The target is a DUF5615 family PIN-like protein from a Dehalococcoidia bacterium.

Target sequence: MDSEAWDFAREHGYAIVSKDADFRDMAPRLGPPPKVIHLDVGNISTAGVAELLRANGQELPAFGGDGNALLVLSA

Starting nanobody, numbered sequentially along the chain: DVQLVESGGGSVQAGGSLRLSCAASGRTSSIYIMAWFRQAPGKEREFVVAINWNDGTTSYADSVKGRFTISVDNAKDTVYLQMNSLKPEDTAVYYCAALLLGPGGNFYLLYWGLGTQVTVSS

Predicted complex (target, then binder):
């Protein structure tokens, strides 16, 4: 399941955005691609996800261009 | 998979208007949020606006509120960014981004477009 999602993201050029610790742990072990954005947050609504993008509007794009495998976003 | 193609960039004088398009293709039924980011020369890429694909809820950066308007044409799987009252500081490459719901619904996938240049002359 997690490995299928990982392979799918790698094959299609996506970053993974998730609260699931398994992807956070896979990122340093397997290296990019894909890059992983880990959401270290409690329960979060649809509006909350959009706000995370807005509030992290510089960190997300900077991460996309650097060599790092993992970005952790917290509330 | 989803592909994003930005268009509509160009050169305009300050006070003018441009309309950007981001056409999505492929597995577009999974799109959850569409967003625009921009990167000015020598600066980091920054958030401009996001829209929820299904309910139309928007969130704008303060620097563009009142001047920029995002809209969606679901029949064409395209988002538009209407940019009015343009200023030289709006000069940047504008990137479309899509946040998709992953299979099973317990993660998201993020994809970036290649960008389109906007140049605003004083």
């Amino acid at each position: 399941m997690d490995s299928e999602a990982w392979d799918f993201a790698r094959e299609h050029g996506y970053a993974i955005v998730s609260k699931d610790a398994d992807f956070r742990d896979m990122a340093p072990r397997l290296g990019p691609p894909p890059k992983v954005i880990h959401l270290d947050v409690g329960n979060i609504s649809t509006a909350g996800v959009a706000e995370l993008l807005r509030a992290n509007g510089q960190e997300l794009p900077a991460f996309g261009g650097d060599g790092n495998a993992l970005l952790v976003l917290s509330a | 998979d989803v592909q994003l193609v930005e268009s509509g960039g160009g050169s305009v004088q300050a006070g003018g208007s441009l309309r950007l398009s981001c056409a999505a293709s492929g597995r577009t039924s999974s799109i959850y949020i569409m967003a625009w980011f921009r990167q000015a020369p020598g600066k980091e890429r920054e958030f401009v606006v996001a829209i929820n694909w299904n309910d139309g809820t928007t969130s704008y950066a303060d620097s563009v509120k009142g001047r920029f308007t995002i809209s969606v044409d679901n029949a064409k799987d395209t988002v538009y960014l209407q940019m009015n009252s343009l200023k030289p500081e709006d000069t940047a490459v504008y990137y479309c981004a899509a946040l998709l719901l992953g299979p099973g619904g317990n993660f998201y996938l993020l994809y970036w477009g290649l960008g389109t240049q906007v140049t605003v002359s004083s």

All structures and binding effects described here are computed, not measured.

## Round 1

What follows from L to K at position 109 and Y to D at position 111, both in the binder's CDR3 loop? Predicted binding is weaker. Originally both residues rest on target Y14, and L109 also on F8. The variant has no reliable placement, perhaps because charges suit this aromatic patch poorly.

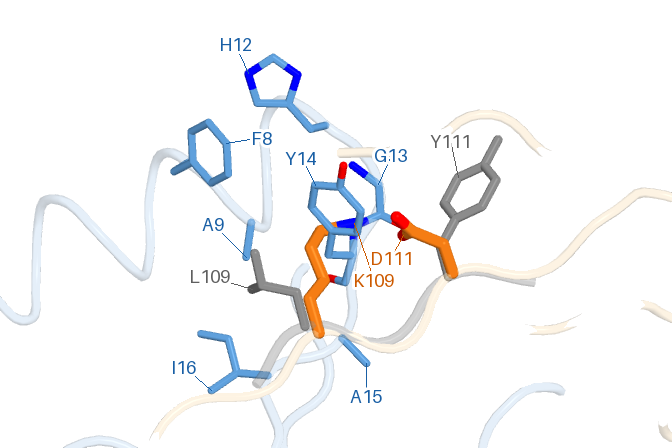
L to K at 109 and Y to D at 111, overlaid on the earlier pose near target F8 and Y14, with old side chains gray, new ones orange and target residues blue. Throughout, dashed lines are the polar contacts of just the one model drawn; the discussion ignores those that don't recur across predictions.

## Round 2

How does the starting design fare with Y to D at position 32 in CDR1 and Y to P at position 108 in CDR3? It scores below the original, and its pose is uncertain. Binder Y32 hydrogen-bonds to target T46, while Y108 pairs backbone to backbone with target V17. Proline lacks an amide hydrogen and may disrupt that pairing.

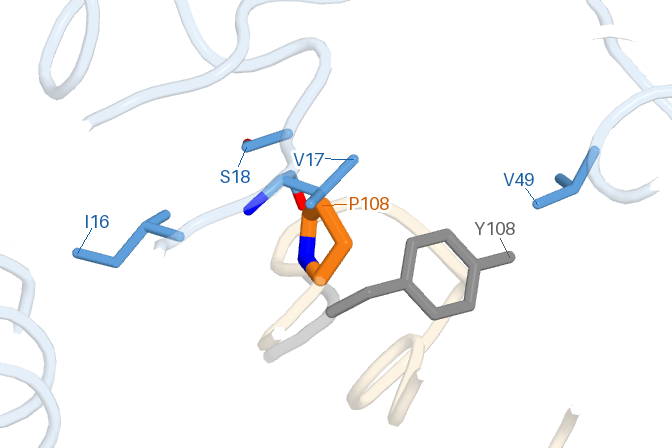
Y to P at 108, overlaid on the earlier pose near target V17 and V49.

## Round 3

What about S to I at position 59 in CDR2, with L to M at position 99 and L to W at position 110 in CDR3? Predicted binding is much stronger, and this design becomes the template, the basis for further substitutions.

Where serine only grazed the target, I59 lies against its helix residues A50, E51 and R54. Binder M99 keeps target V17 and adds V49. W110 retains the backbone hydrogen bond to target A15 while reaching I37, L53 and L60. Burying more nonpolar surface probably helps, though no single substitution can be credited.

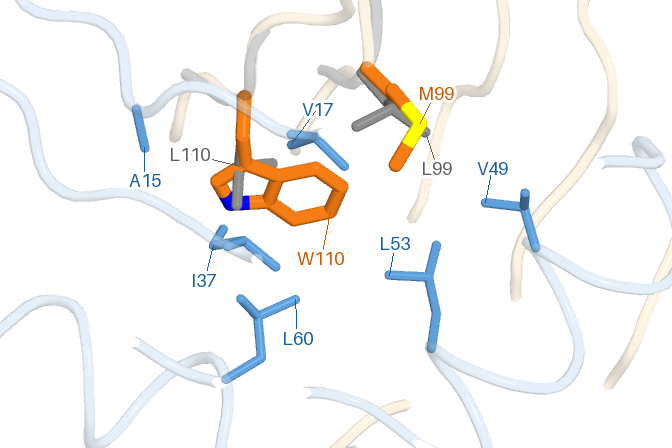
L to W at 110 and L to M at 99, with target V17, I37, V49, L53 and L60.

## Round 4

What do Y to L at position 32 and L to P at position 109 do? They are predicted to impair binding severely, leaving no dependable pose. Leucine cannot make tyrosine's side-chain hydrogen bond to target T46, and proline may distort the binder strand beside target F8 and Y14.

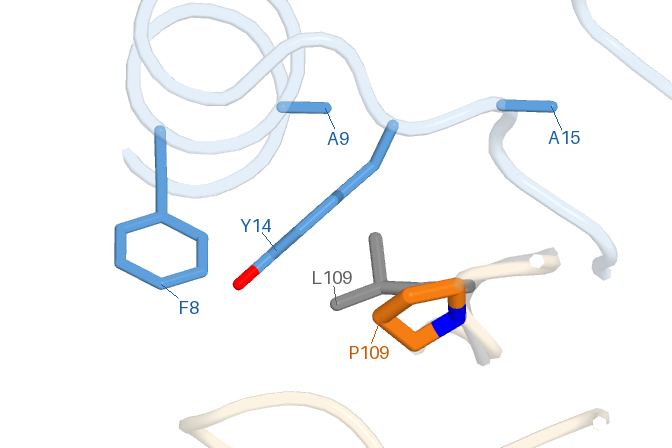
L to P at 109, near target F8 and Y14.

## Round 5

How do Y to R at position 32 and L to G at position 100 in CDR3 compare with the template? The pair is computed to be unfavorable. Binder R32 only brushes target T46, without the hydrogen bond, and G100 gives up leucine's contact with target Y14. Either loss could be responsible.

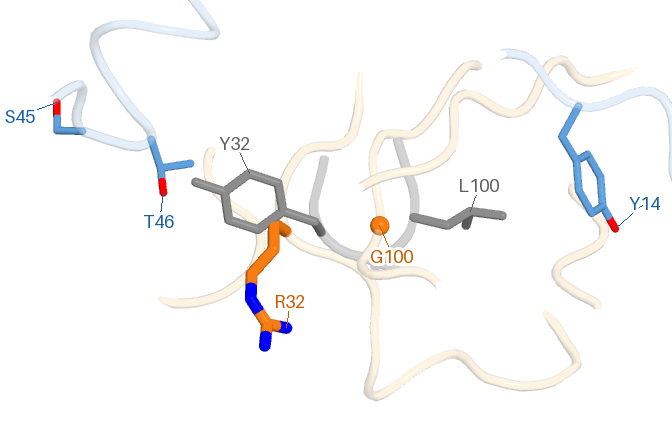
Y to R at 32 and L to G at 100, with target Y14 and T46.

## Round 6

What happens with I to W at position 33 in CDR1 and M to W at position 99? The variant is expected to be a far weaker binder and cannot be placed reliably. Both template residues touch target V49, so two bulky rings may crowd the same spot.

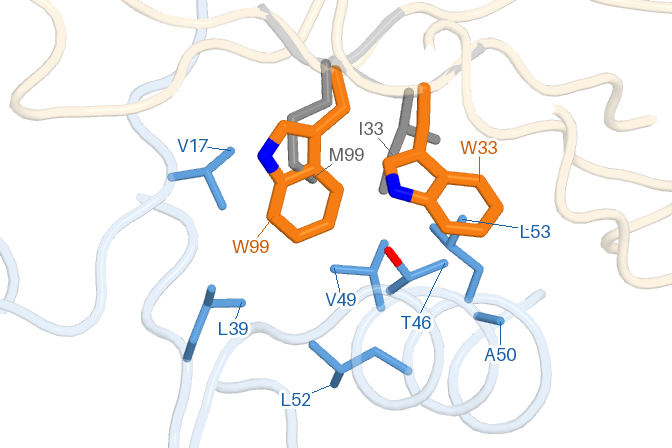
M to W at 99 and I to W at 33, near target V17 and V49.

## Round 7

Where do A to Y at position 50 in CDR2 and Y to M at position 108 leave the design? It scores below the template. Binder Y50 presses on the target's A50, which alanine hardly reached, and M108 preserves the contacts with target V17. However, framework F47 loses its contact with target L53 and its backbone bond to G57, suggesting an unhelpful shift.

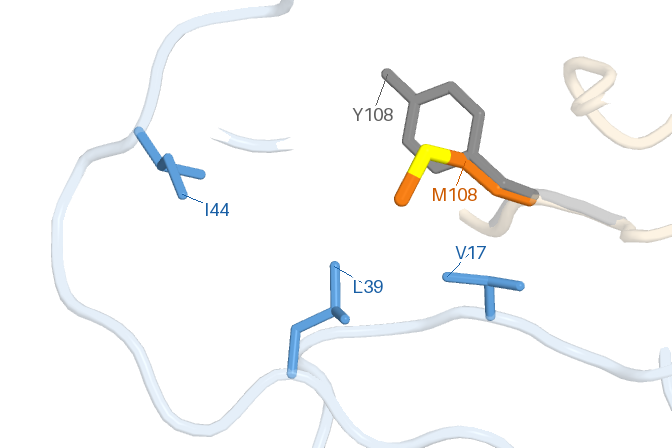
Y to M at 108, near target V17, L39 and I44.

## Round 8

What comes of P to Y at position 103 in CDR3 and Y to I at position 108? Predicted binding is much weaker, with no trustworthy pose. In the template, P103 sits on target F8 and Y108 on V17. Losing the rigid proline or adding a branched side chain might reshape the loop.

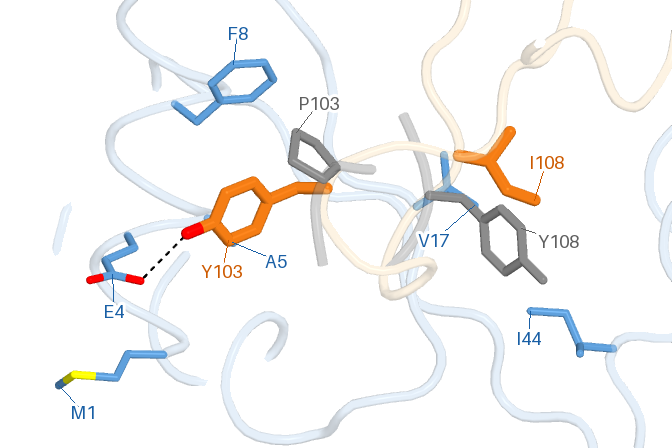
Y to I at 108 and P to Y at 103, near target F8 and V17.

## Round 9

What is the effect of Y to S at position 32 and N to F at position 52 in CDR2? The combination is computed to be highly unfavorable, and the pose is unresolved. Both template residues hydrogen-bond to target T46. Serine may be too short to reach it and phenylalanine too large to fit.

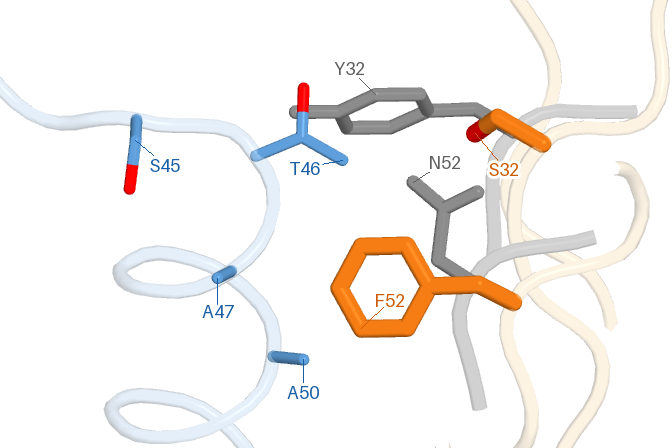
N to F at 52 and Y to S at 32, near target T46.

## Round 10

How does the template respond to I to L at position 33, I to R at position 59 and F to I at position 107 in CDR3? Predicted binding is about unchanged, so the template stays. Binder L33 adds target A50 and L53, R59 forms a salt bridge with target E51, and I107 adds target I16 and F23. The contacts do not explain why there is no gain.

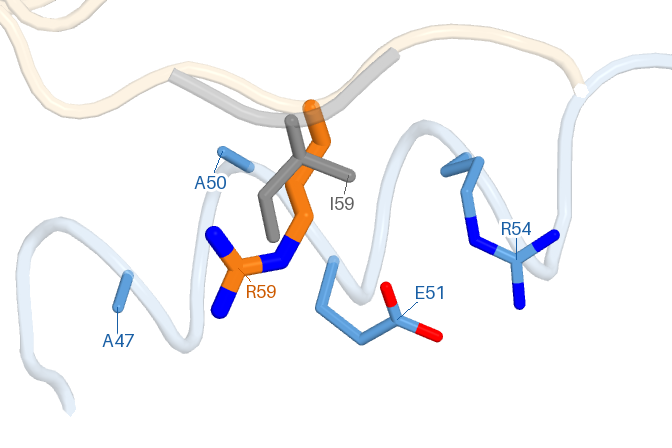
I to R at 59, with target A50, E51 and R54.

## Round 11

What results from I to F at position 59, F to Y at position 107 and L to N at position 109? The variant scores far below the template and lacks a credible pose. The original residues meet the target's helix around E51, its A5 and its F8/Y14 patch, respectively. Polar asparagine may suit that patch poorly, but the other substitutions could also contribute.

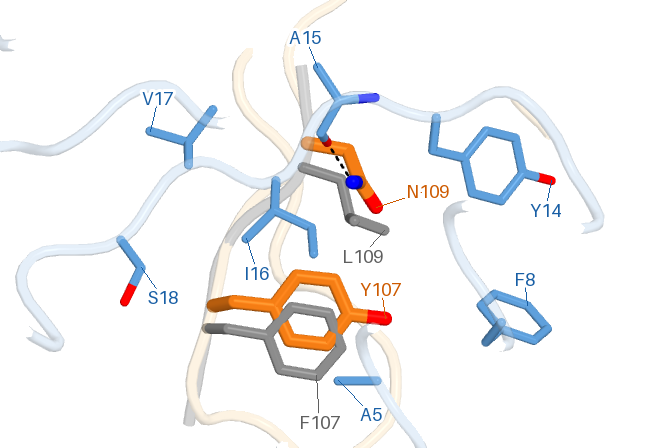
L to N at 109 and F to Y at 107, near target A5, F8 and Y14.

## Round 12

What about R to Y at position 27 in CDR1 and L to G at position 109? They are predicted to impair binding. Binder residue 27 stays peripheral, skimming target Y14 instead of F8. G109 makes a backbone bond with target A15 but loses leucine's packing on F8 and Y14, and framework bonds to target Y14 and G57 also disappear.

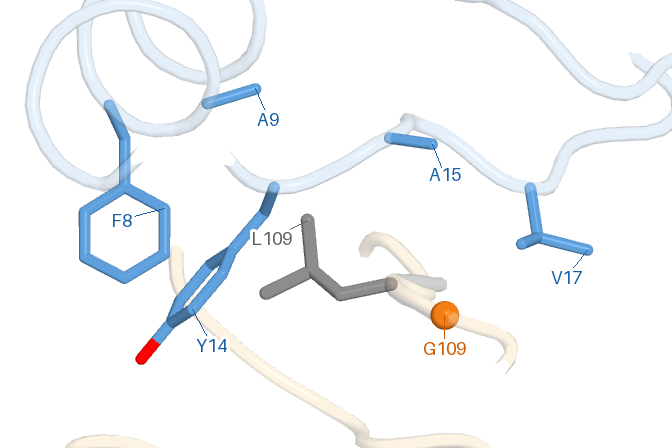
L to G at 109, with target F8, Y14 and A15.

## Round 13

What if L to G at position 109 comes with P to G at position 103? Predicted binding is far weaker, with no settled pose. Both template side chains cover target F8, and two glycines probably leave it exposed while loosening CDR3.

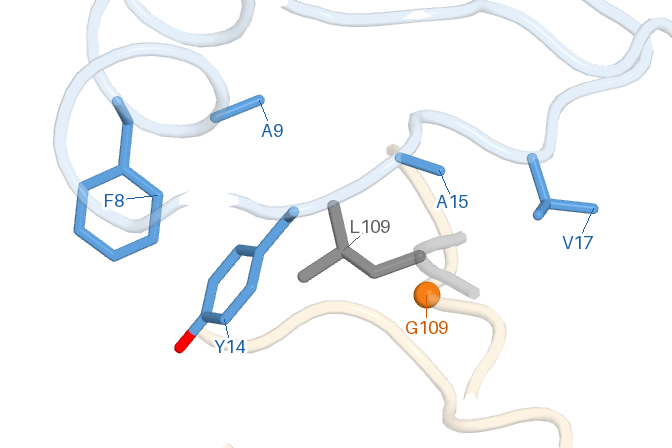
L to G at 109, near target F8, A9 and Y14.

## Round 14

How do N to A at position 52 and Y to G at position 111 fare? The variant is expected to be a much stronger binder and becomes the template.

Binder A52 loses the hydrogen bond to target T46, and G111 loses contact with Y14. Meanwhile, binder D1 gains a hydrogen bond to target H12, and W110 touches G13. These changes do not readily explain so large a gain, though smaller side chains may let the loops settle differently.

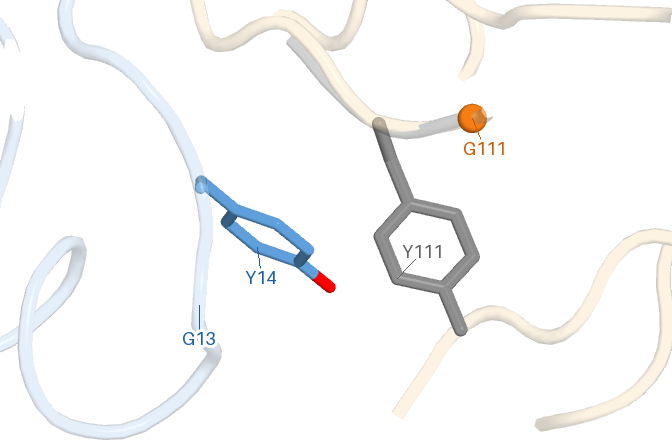
Y to G at 111, near target G13 and Y14.

## Round 15

What do N to L at position 106 in CDR3 and L to R at position 109 bring? The pair scores far below the new template. Binder N106 hydrogen-bonds to target S18 and touches F23, whereas L106 makes no lasting contact. R109 lies on target Y14 but loses the backbone bond L109 makes with A15 in this template. Binder F107 also loses its backbone bond to target V17, suggesting that the strand pairing is disturbed.

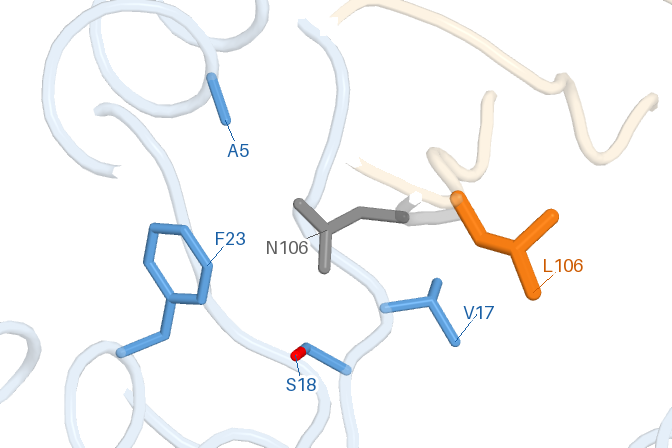
N to L at 106, near target S18 and F23.

## Round 16

What follows from L to I at position 101 in CDR3 and F to G at position 107? They are predicted to improve binding and are kept. Neither residue at 101 contacts the target consistently, and G107 gives up phenylalanine's packing on target V17 and V49 and its backbone bond to V17. Binder I33, A52 and N54 now pack against target T46, so the benefit may come from repositioning.

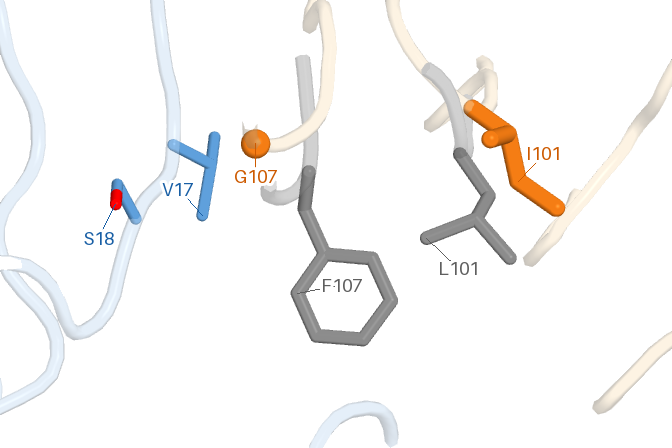
F to G at 107 and L to I at 101, with the old binder overlaid on the new pose near target V17 and S18.

## What the predictions favor

The best design combines the substitutions of rounds 3, 14 and 16 and scores far above the start, with a confidently modelled interface.

Final sequence: DVQLVESGGGSVQAGGSLRLSCAASGRTSSIYIMAWFRQAPGKEREFVVAIAWNDGTTIYADSVKGRFTISVDNAKDTVYLQMNSLKPEDTAVYYCAAMLIGPGGNGYLWGWGLGTQVTVSS

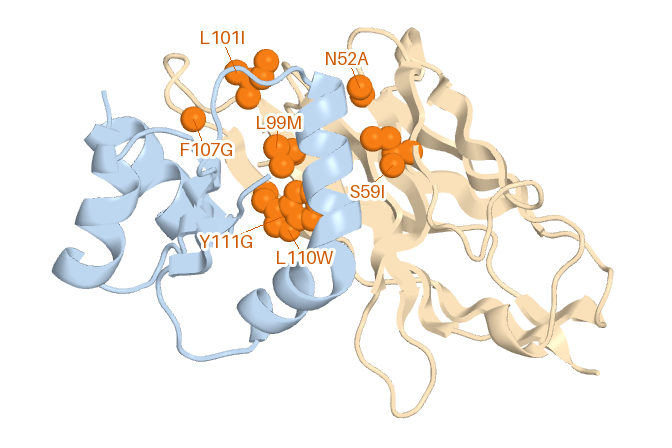
The final complex, with the target pale blue, the binder pale orange and side chains that differ from the start as orange spheres.

The predictions favor a CDR3 that pairs its backbone with target V17 and A15, through binder Y108 and W110, and covers the surrounding surface with nonpolar side chains. That means tryptophan at 110 against target I37, L53 and L60, methionine at 99 against V17 and V49, and P103, L109 and L100 over the F8/Y14 patch. Along the target's helix, they favor a hydrogen-bonding tyrosine at binder position 32 and isoleucines at 33 and 59, although leucine and arginine, respectively, appear tolerated. Framework F37, R45, F47 and W112 complete the interface from target L53 to P61.

Small residues at binder positions 52, 107 and 111 accompany predicted gains, so not every contact needs preserving. The predictions discourage replacing Y32, P103, Y108 or L109, putting proline in the paired strand, and placing tryptophans at both 33 and 99. Because substitutions always come in groups, each single-position preference remains an inference.